Scientist: The target is the archaeal small ribosomal subunit protein eS17: MPHTRERPLSGVSWMGCVKPSYIKNFAKKLLSTYEGEFTTDFEMNKEKVSAYTNVRNKAIRNRIAGYITRILEQRATLGAGVESNV

The starting nanobody is: EVQLVESGGGLVQPGGSLRLSCAASGFTVSKYTHSWVRQAPGKGLEWIGRITDSGNTKYNPSLKSLVTISRDNSKNTLYLQMNSLRAEDTATYYCARVFILDIYSFEPTMDYWGQGTTVTVSS

All structures and binding changes here are predicted, not measured.

Binder Asp53 hydrogen-bonds to target Tyr52 near Glu37, while binder Tyr104 contacts target Val12 and Trp14. Is the effect of p.Asp53Leu with p.Tyr104Phe positive, negative, or null?

Colleague: Negative, as predicted. The binder shifts, with Leu53 against target Tyr52 and Phe104 only grazing the target. Lost packing and hydrogen bonds may matter in this pose.

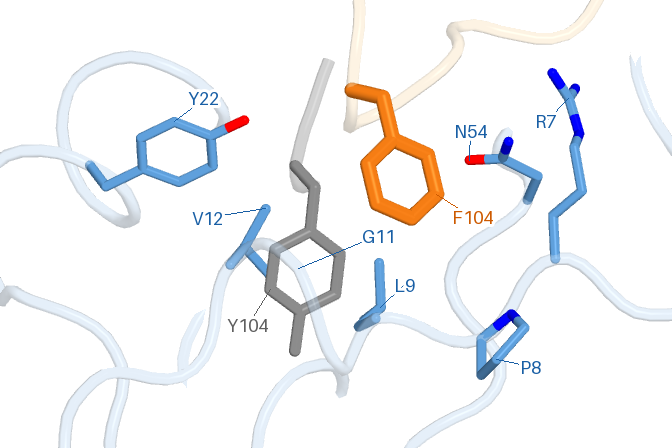
Binder p.Tyr104Phe near target Val12 and Tyr22, with the old side chain gray, the new orange and target residues blue. These views use one predicted model apiece and draw its polar contacts as dashes; the text follows the consensus of the predictions, so the two can differ.

Scientist: Binder Ser54 and Asp102 hydrogen-bond to target Glu37 and Asn54, respectively. Is p.Ser54Gly with p.Asp102Tyr an upgrade or a downgrade?

Colleague: A large predicted downgrade. No reliable pose emerges, perhaps because those polar side chains help position the loops.

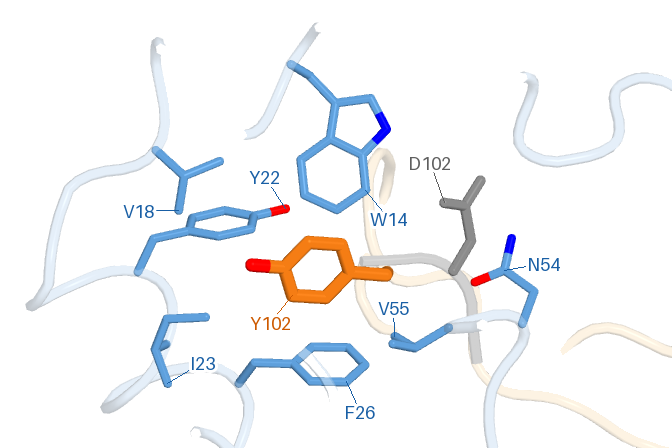
Binder p.Asp102Tyr near target Asn54 and Val55.

Scientist: Binder Thr33 rests against target Tyr34, and binder Tyr104 against target Val12 and Trp14. Is binding lost with p.Thr33Leu and p.Tyr104Phe?

Colleague: No, predicted binding improves, making this the running best. In a shifted pose, Leu33 covers target Thr33 and Tyr34, and Phe104 retains target Val12. Leucine's greater nonpolar reach may contribute.

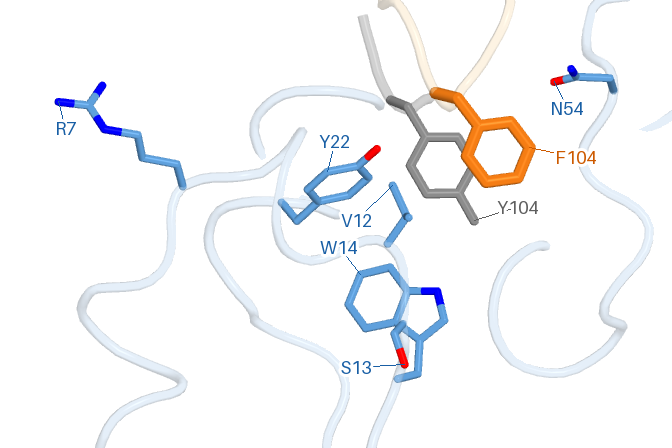
Binder p.Tyr104Phe near target Val12 and Trp14.

Scientist: Binder Arg50 hydrogen-bonds to the target backbone at Ser32 and Thr33; binder Ile100 lies along target Tyr52 through Asn54. Does p.Arg50Leu with p.Ile100Lys improve, impair, or maintain binding?

Colleague: It likely impairs it greatly. Lys100 adds hydrogen bonds to the target backbone, but Leu50 hardly reaches the surface. Losing arginine's bonds may outweigh the gain.

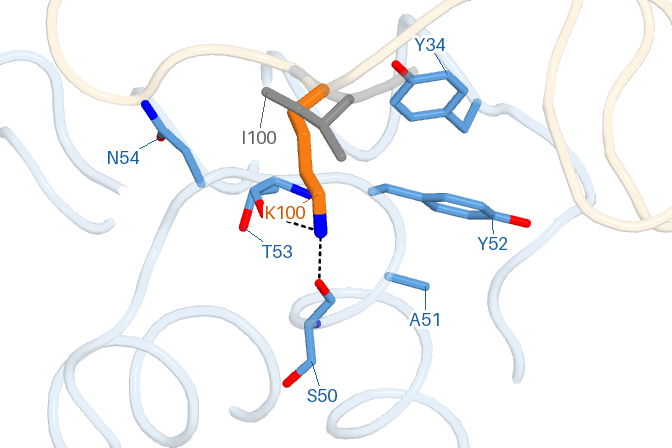
Binder p.Ile100Lys near target Ser50 and Thr53.

Scientist: Binder Ile100 has those same contacts, and Leu101 nestles against target Phe26, Lys29 and Leu30. Does p.Ile100Pro with p.Leu101Phe reduce binding?

Colleague: Yes, sharply, in the prediction. Phe101 touches more residues, but Pro100 keeps only target Thr53 and the binder moves. Extra bulk beside a rigid proline may fit poorly.

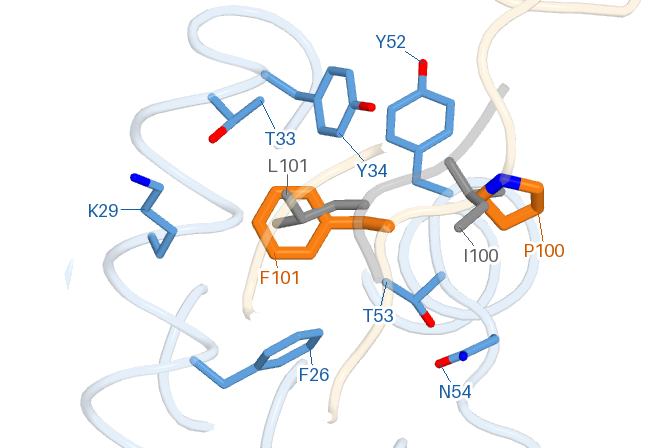
Binder p.Ile100Pro and p.Leu101Phe near target Phe26 and Thr53.

Scientist: Binder Leu101 and Ile103 share target Phe26, with Ile103 also meeting target Tyr22 and Val55. What is expected from p.Leu101Gln with p.Ile103Trp, relative to the running best?

Colleague: Likely much weaker binding, with no dependable pose. A polar amide and a bulky ring may both mismatch this hydrophobic patch.

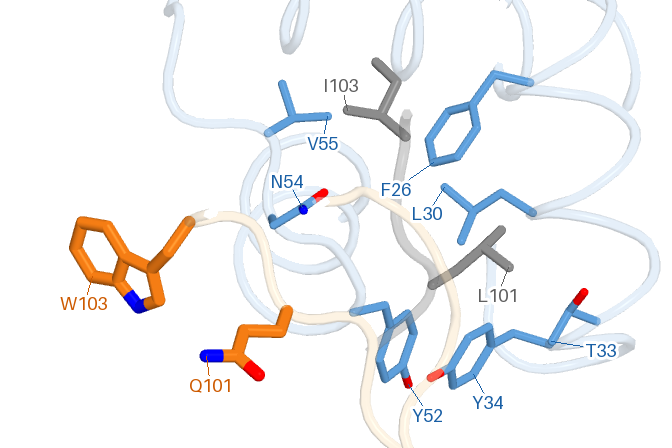
Binder p.Leu101Gln and p.Ile103Trp, overlaid on the earlier pose, near target Phe26 and Val55.

Scientist: Binder Asp53 sits by the similarly charged target Glu37, and binder Phe99 brushes target Tyr34 and Ala51. Is the effect of p.Asp53Lys with p.Phe99Ala positive, negative, or null?

Colleague: Positive, by prediction, and both carry forward. Lys53 forms a salt bridge with target Glu37, while Ala99 makes little contact. Relieving charge repulsion plausibly helps.

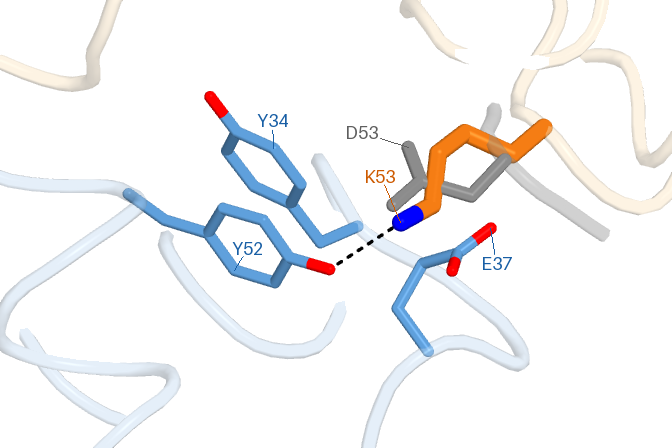
Binder p.Asp53Lys near target Glu37 and Tyr52.

Scientist: Binder Ile100 still lines target Tyr52 through Asn54, and binder Leu101 meets the target's Phe26 helix. Is p.Ile100Ser with p.Leu101Trp an upgrade or a downgrade?

Colleague: A steep computed downgrade. Ser100 retains only target Thr53, Trp101 spreads further, and binder Arg50 loses its salt bridge to target Glu35. A ring at 101 may again displace the binder.

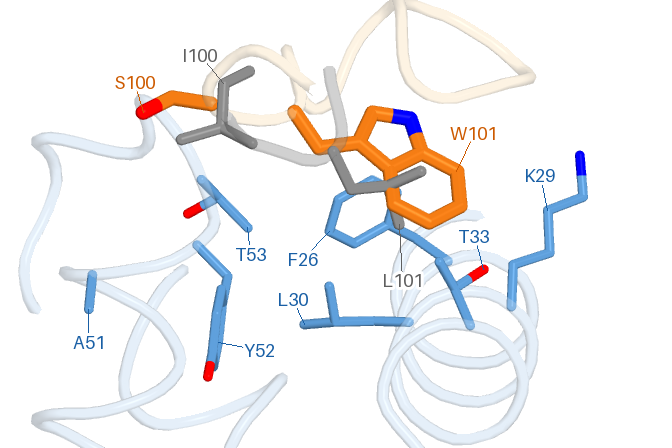
Binder p.Ile100Ser and p.Leu101Trp near target Phe26 and Thr53.

Scientist: Binder Phe104 now leans on target Arg7; binder Asp111 has no stable contact. Is binding lost with p.Phe104Ser and p.Asp111Ser?

Colleague: Yes, modelled binding falls markedly. Ser104 merely skims target Tyr22, and binder Ser111 stays unengaged. Lost aromatic packing could explain it, as could an indirect effect from 111.

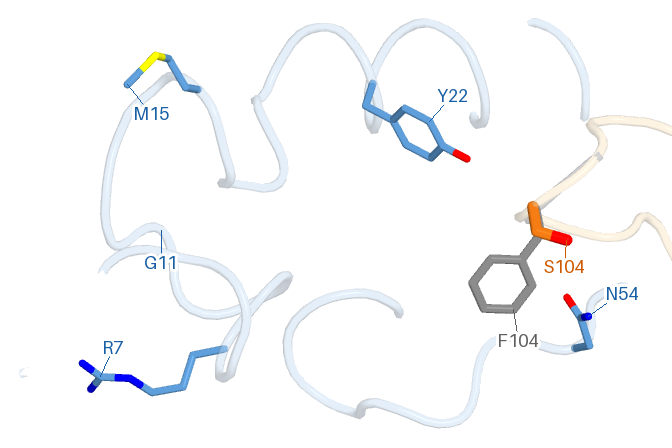
Binder p.Phe104Ser near target Arg7 and Tyr22.

Scientist: Binder Leu33 covers target Thr33 and Tyr34, and binder Thr57 grazes target Glu35. Does p.Leu33Tyr with p.Thr57Ile improve, impair, or maintain binding?

Colleague: It likely impairs it severely. Tyr33 hydrogen-bonds to target Glu35's backbone and Ile57 makes no lasting contact, while binder Arg50 and Lys58 lose hydrogen bonds. The larger side chains may disturb their neighbors.

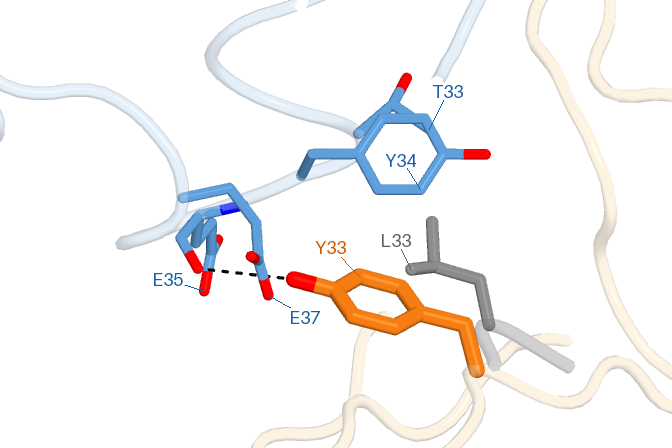
Binder p.Leu33Tyr near target Tyr34 and Glu35.

Scientist: Binder Ala99 just reaches target Tyr34, and binder Thr109 has no steady partner. Does p.Ala99Val with p.Thr109Gln reduce binding?

Colleague: Yes, it is predicted to. Neither new residue engages much, and binder Ile103 stops packing against target Tyr22, suggesting an indirect effect on the loop.

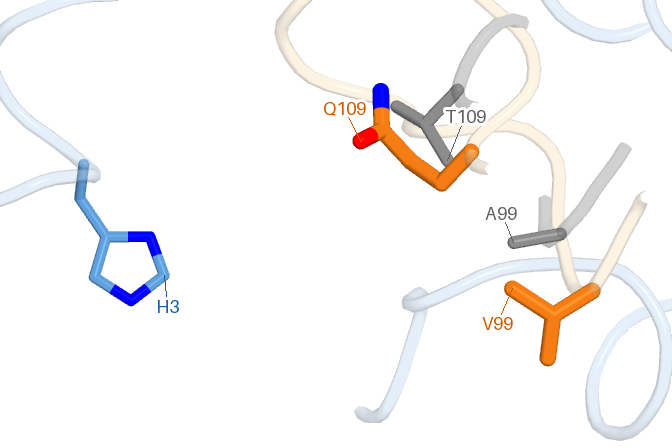
Binder p.Ala99Val and p.Thr109Gln with target His3.

Scientist: With binder Phe104 on target Arg7 and binder Asp111 unengaged, what is expected from p.Phe104Asn with p.Asp111Ile?

Colleague: Likely far weaker binding than the running best, without a trustworthy pose. The ring may be needed, though again 111 changes alongside it.

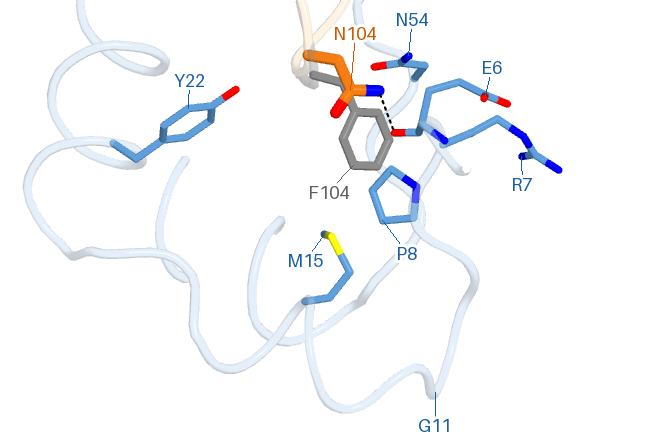
Binder p.Phe104Asn near target Arg7 and Pro8.

Scientist: Binder Ala99 skims target Tyr34, while binder Thr109 remains unengaged. Is the effect of p.Ala99Gly with p.Thr109Pro positive, negative, or null?

Colleague: Strongly negative, as computed. Gly99's backbone hydrogen-bonds to target Tyr34, and Pro109 meets target Thr33. These added contacts don't explain the decline.

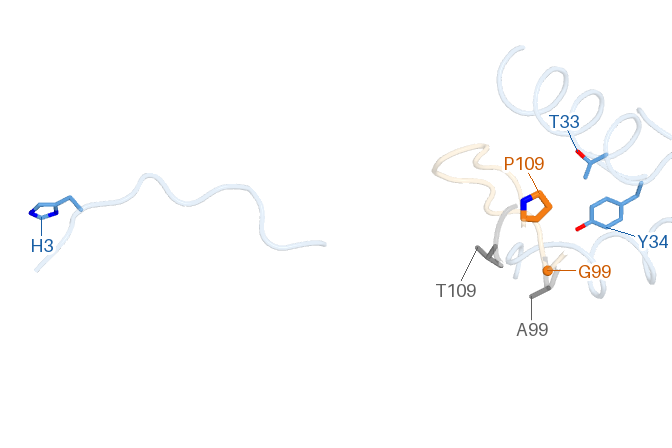
Binder p.Ala99Gly and p.Thr109Pro near target Thr33 and Tyr34.

Scientist: Binder Ile103 touches target Tyr22, Phe26 and Val55; binder Thr109 holds nothing steadily. Is the p.Ile103Val and p.Thr109Ala variant an upgrade or a downgrade?

Colleague: Neither; a predicted sideways move, so the running best stands. Val103 gives up packing against target Tyr22 but keeps the other contacts and backbone hydrogen bonds, which apparently suffice.

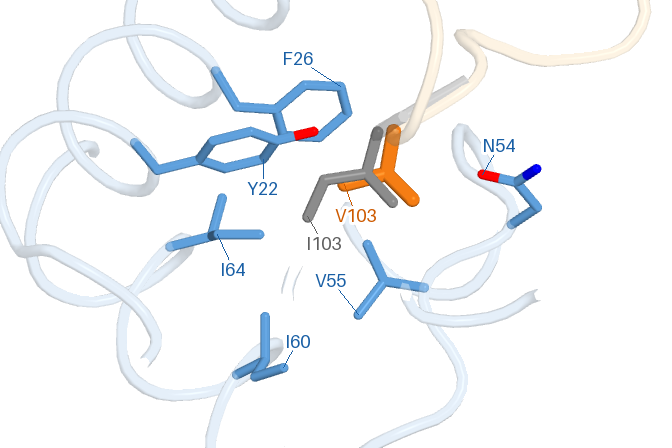
Binder p.Ile103Val near target Phe26 and Val55.

Scientist: Binder Ala99 brushes target Tyr34, and binder Asp102 hydrogen-bonds to target Asn54. Is binding lost with p.Ala99Val and p.Asp102Leu?

Colleague: Yes, predicted binding drops steeply, leaving the pose uncertain. The earlier Val99 variant suffers less, so losing aspartate's bond may add to the damage.

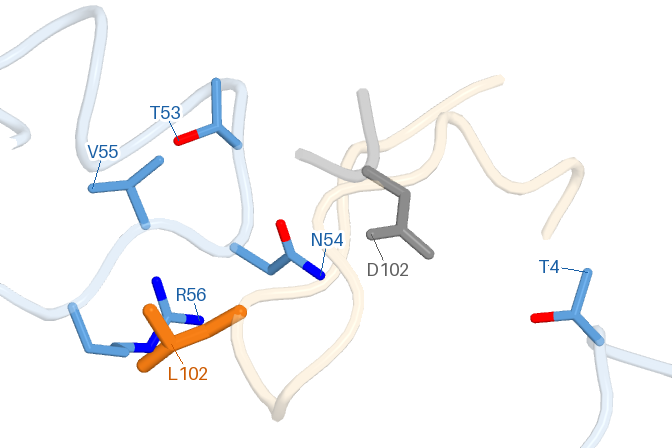
Binder p.Asp102Leu, overlaid on the earlier pose, near target Asn54.

Scientist: Binder Lys53 bonds with target Glu37 and Tyr52, and binder Ile100 lines target Tyr52 through Asn54. Does p.Lys53Leu with p.Ile100Tyr improve, impair, or maintain binding?

Colleague: It likely improves it, and both are kept. Leu53 fits against target Tyr34, Glu37 and Tyr52, and Tyr100 against target Thr53 and Asn54. Binder Thr52 regains a hydrogen bond to target Glu37. Together, these may more than repay the lost salt bridge.

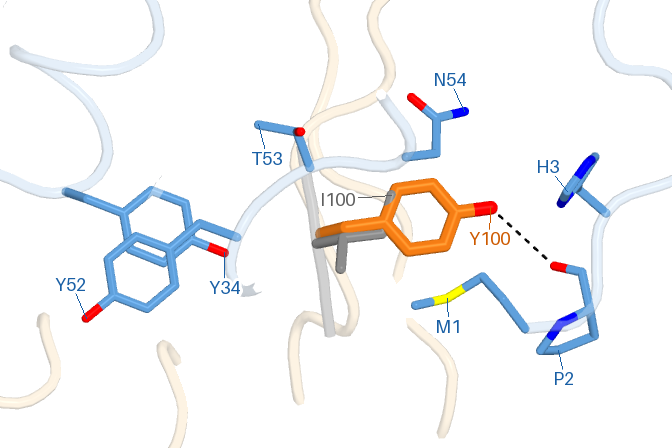
Binder p.Ile100Tyr near target Thr53 and Asn54.

Scientist: Binder Tyr100 has those contacts, and Phe104 now lies across target Glu6, Arg7 and Pro8. Does p.Tyr100Ile with p.Phe104Tyr reduce binding?

Colleague: Yes, greatly, as modelled. Ile100 recovers target Tyr52, but Tyr104 makes only glancing contacts. Its hydroxyl may be hard to accommodate, though the two effects aren't separated.

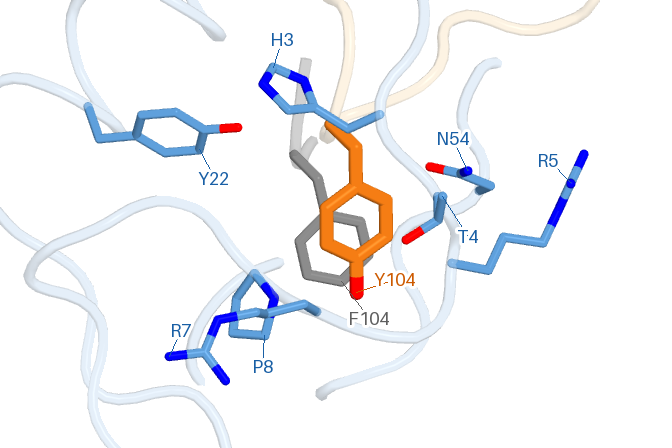
Binder p.Phe104Tyr near target Arg7 and Pro8.

Scientist: Binder Leu33 covers target Thr33 and Tyr34; binder Phe106 spans target Tyr22, Asn25, Phe26 and Lys29. What is expected from p.Leu33Phe with p.Phe106Gln?

Colleague: Likely much poorer binding than the running best. Gln106 covers less of the helix, and Phe33 reaches target Glu37 while binder Leu53 loses packing. Crowding and a lost aromatic contact may both contribute.

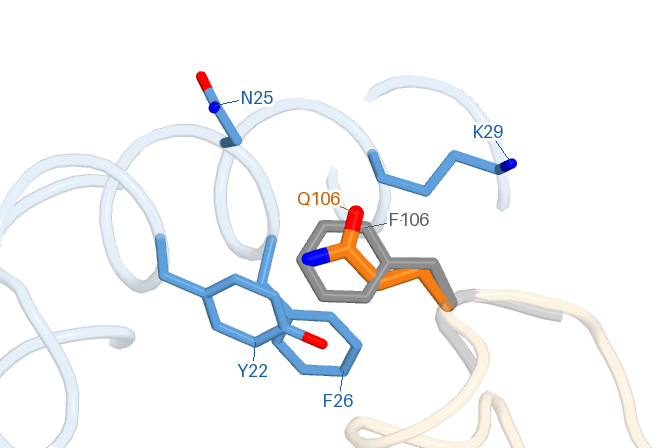
Binder p.Phe106Gln near target Tyr22, Phe26 and Lys29.

Scientist: Which design is best overall?

Colleague: The one carrying p.Thr33Leu, p.Asp53Leu, p.Phe99Ala, p.Ile100Tyr and p.Tyr104Phe, predicted to bind far better than the start: EVQLVESGGGLVQPGGSLRLSCAASGFTVSKYLHSWVRQAPGKGLEWIGRITLSGNTKYNPSLKSLVTISRDNSKNTLYLQMNSLRAEDTATYYCARVAYLDIFSFEPTMDYWGQGTTVTVSS

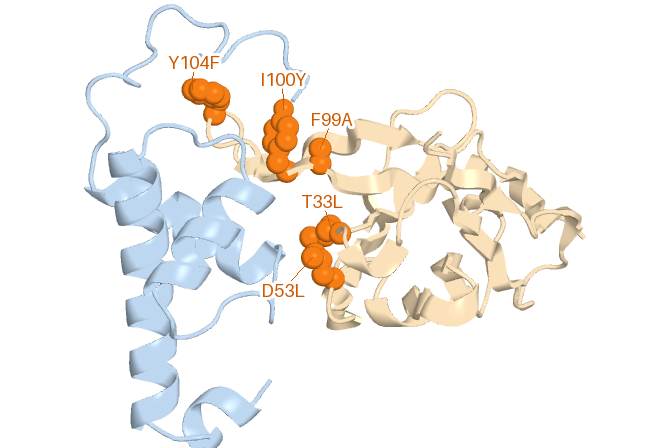
The final complex, with the target pale blue, the binder pale orange and substituted side chains as orange spheres.

Scientist: What does this target want from a binder?

Colleague: The predictions favor a hydrophobic CDR3 around target Phe26, with binder Leu101, isoleucine or valine at 103, and Phe106. They also favor binder Tyr100 and Asp102 beside target Asn54, and Phe104 against the target's N-terminal stretch.

Around target Tyr34 and Glu37, they favor binder leucines at 33 and 53, hydrogen bonds from binder Arg50, Thr52 and Ser54, and alanine at 99.

In the binder, they discourage rings at 33 and 101, negative charge at 53, polar replacements at 101, 104 and 106, and proline within CDR3. Because substitutions come in pairs, each single-position preference remains an inference.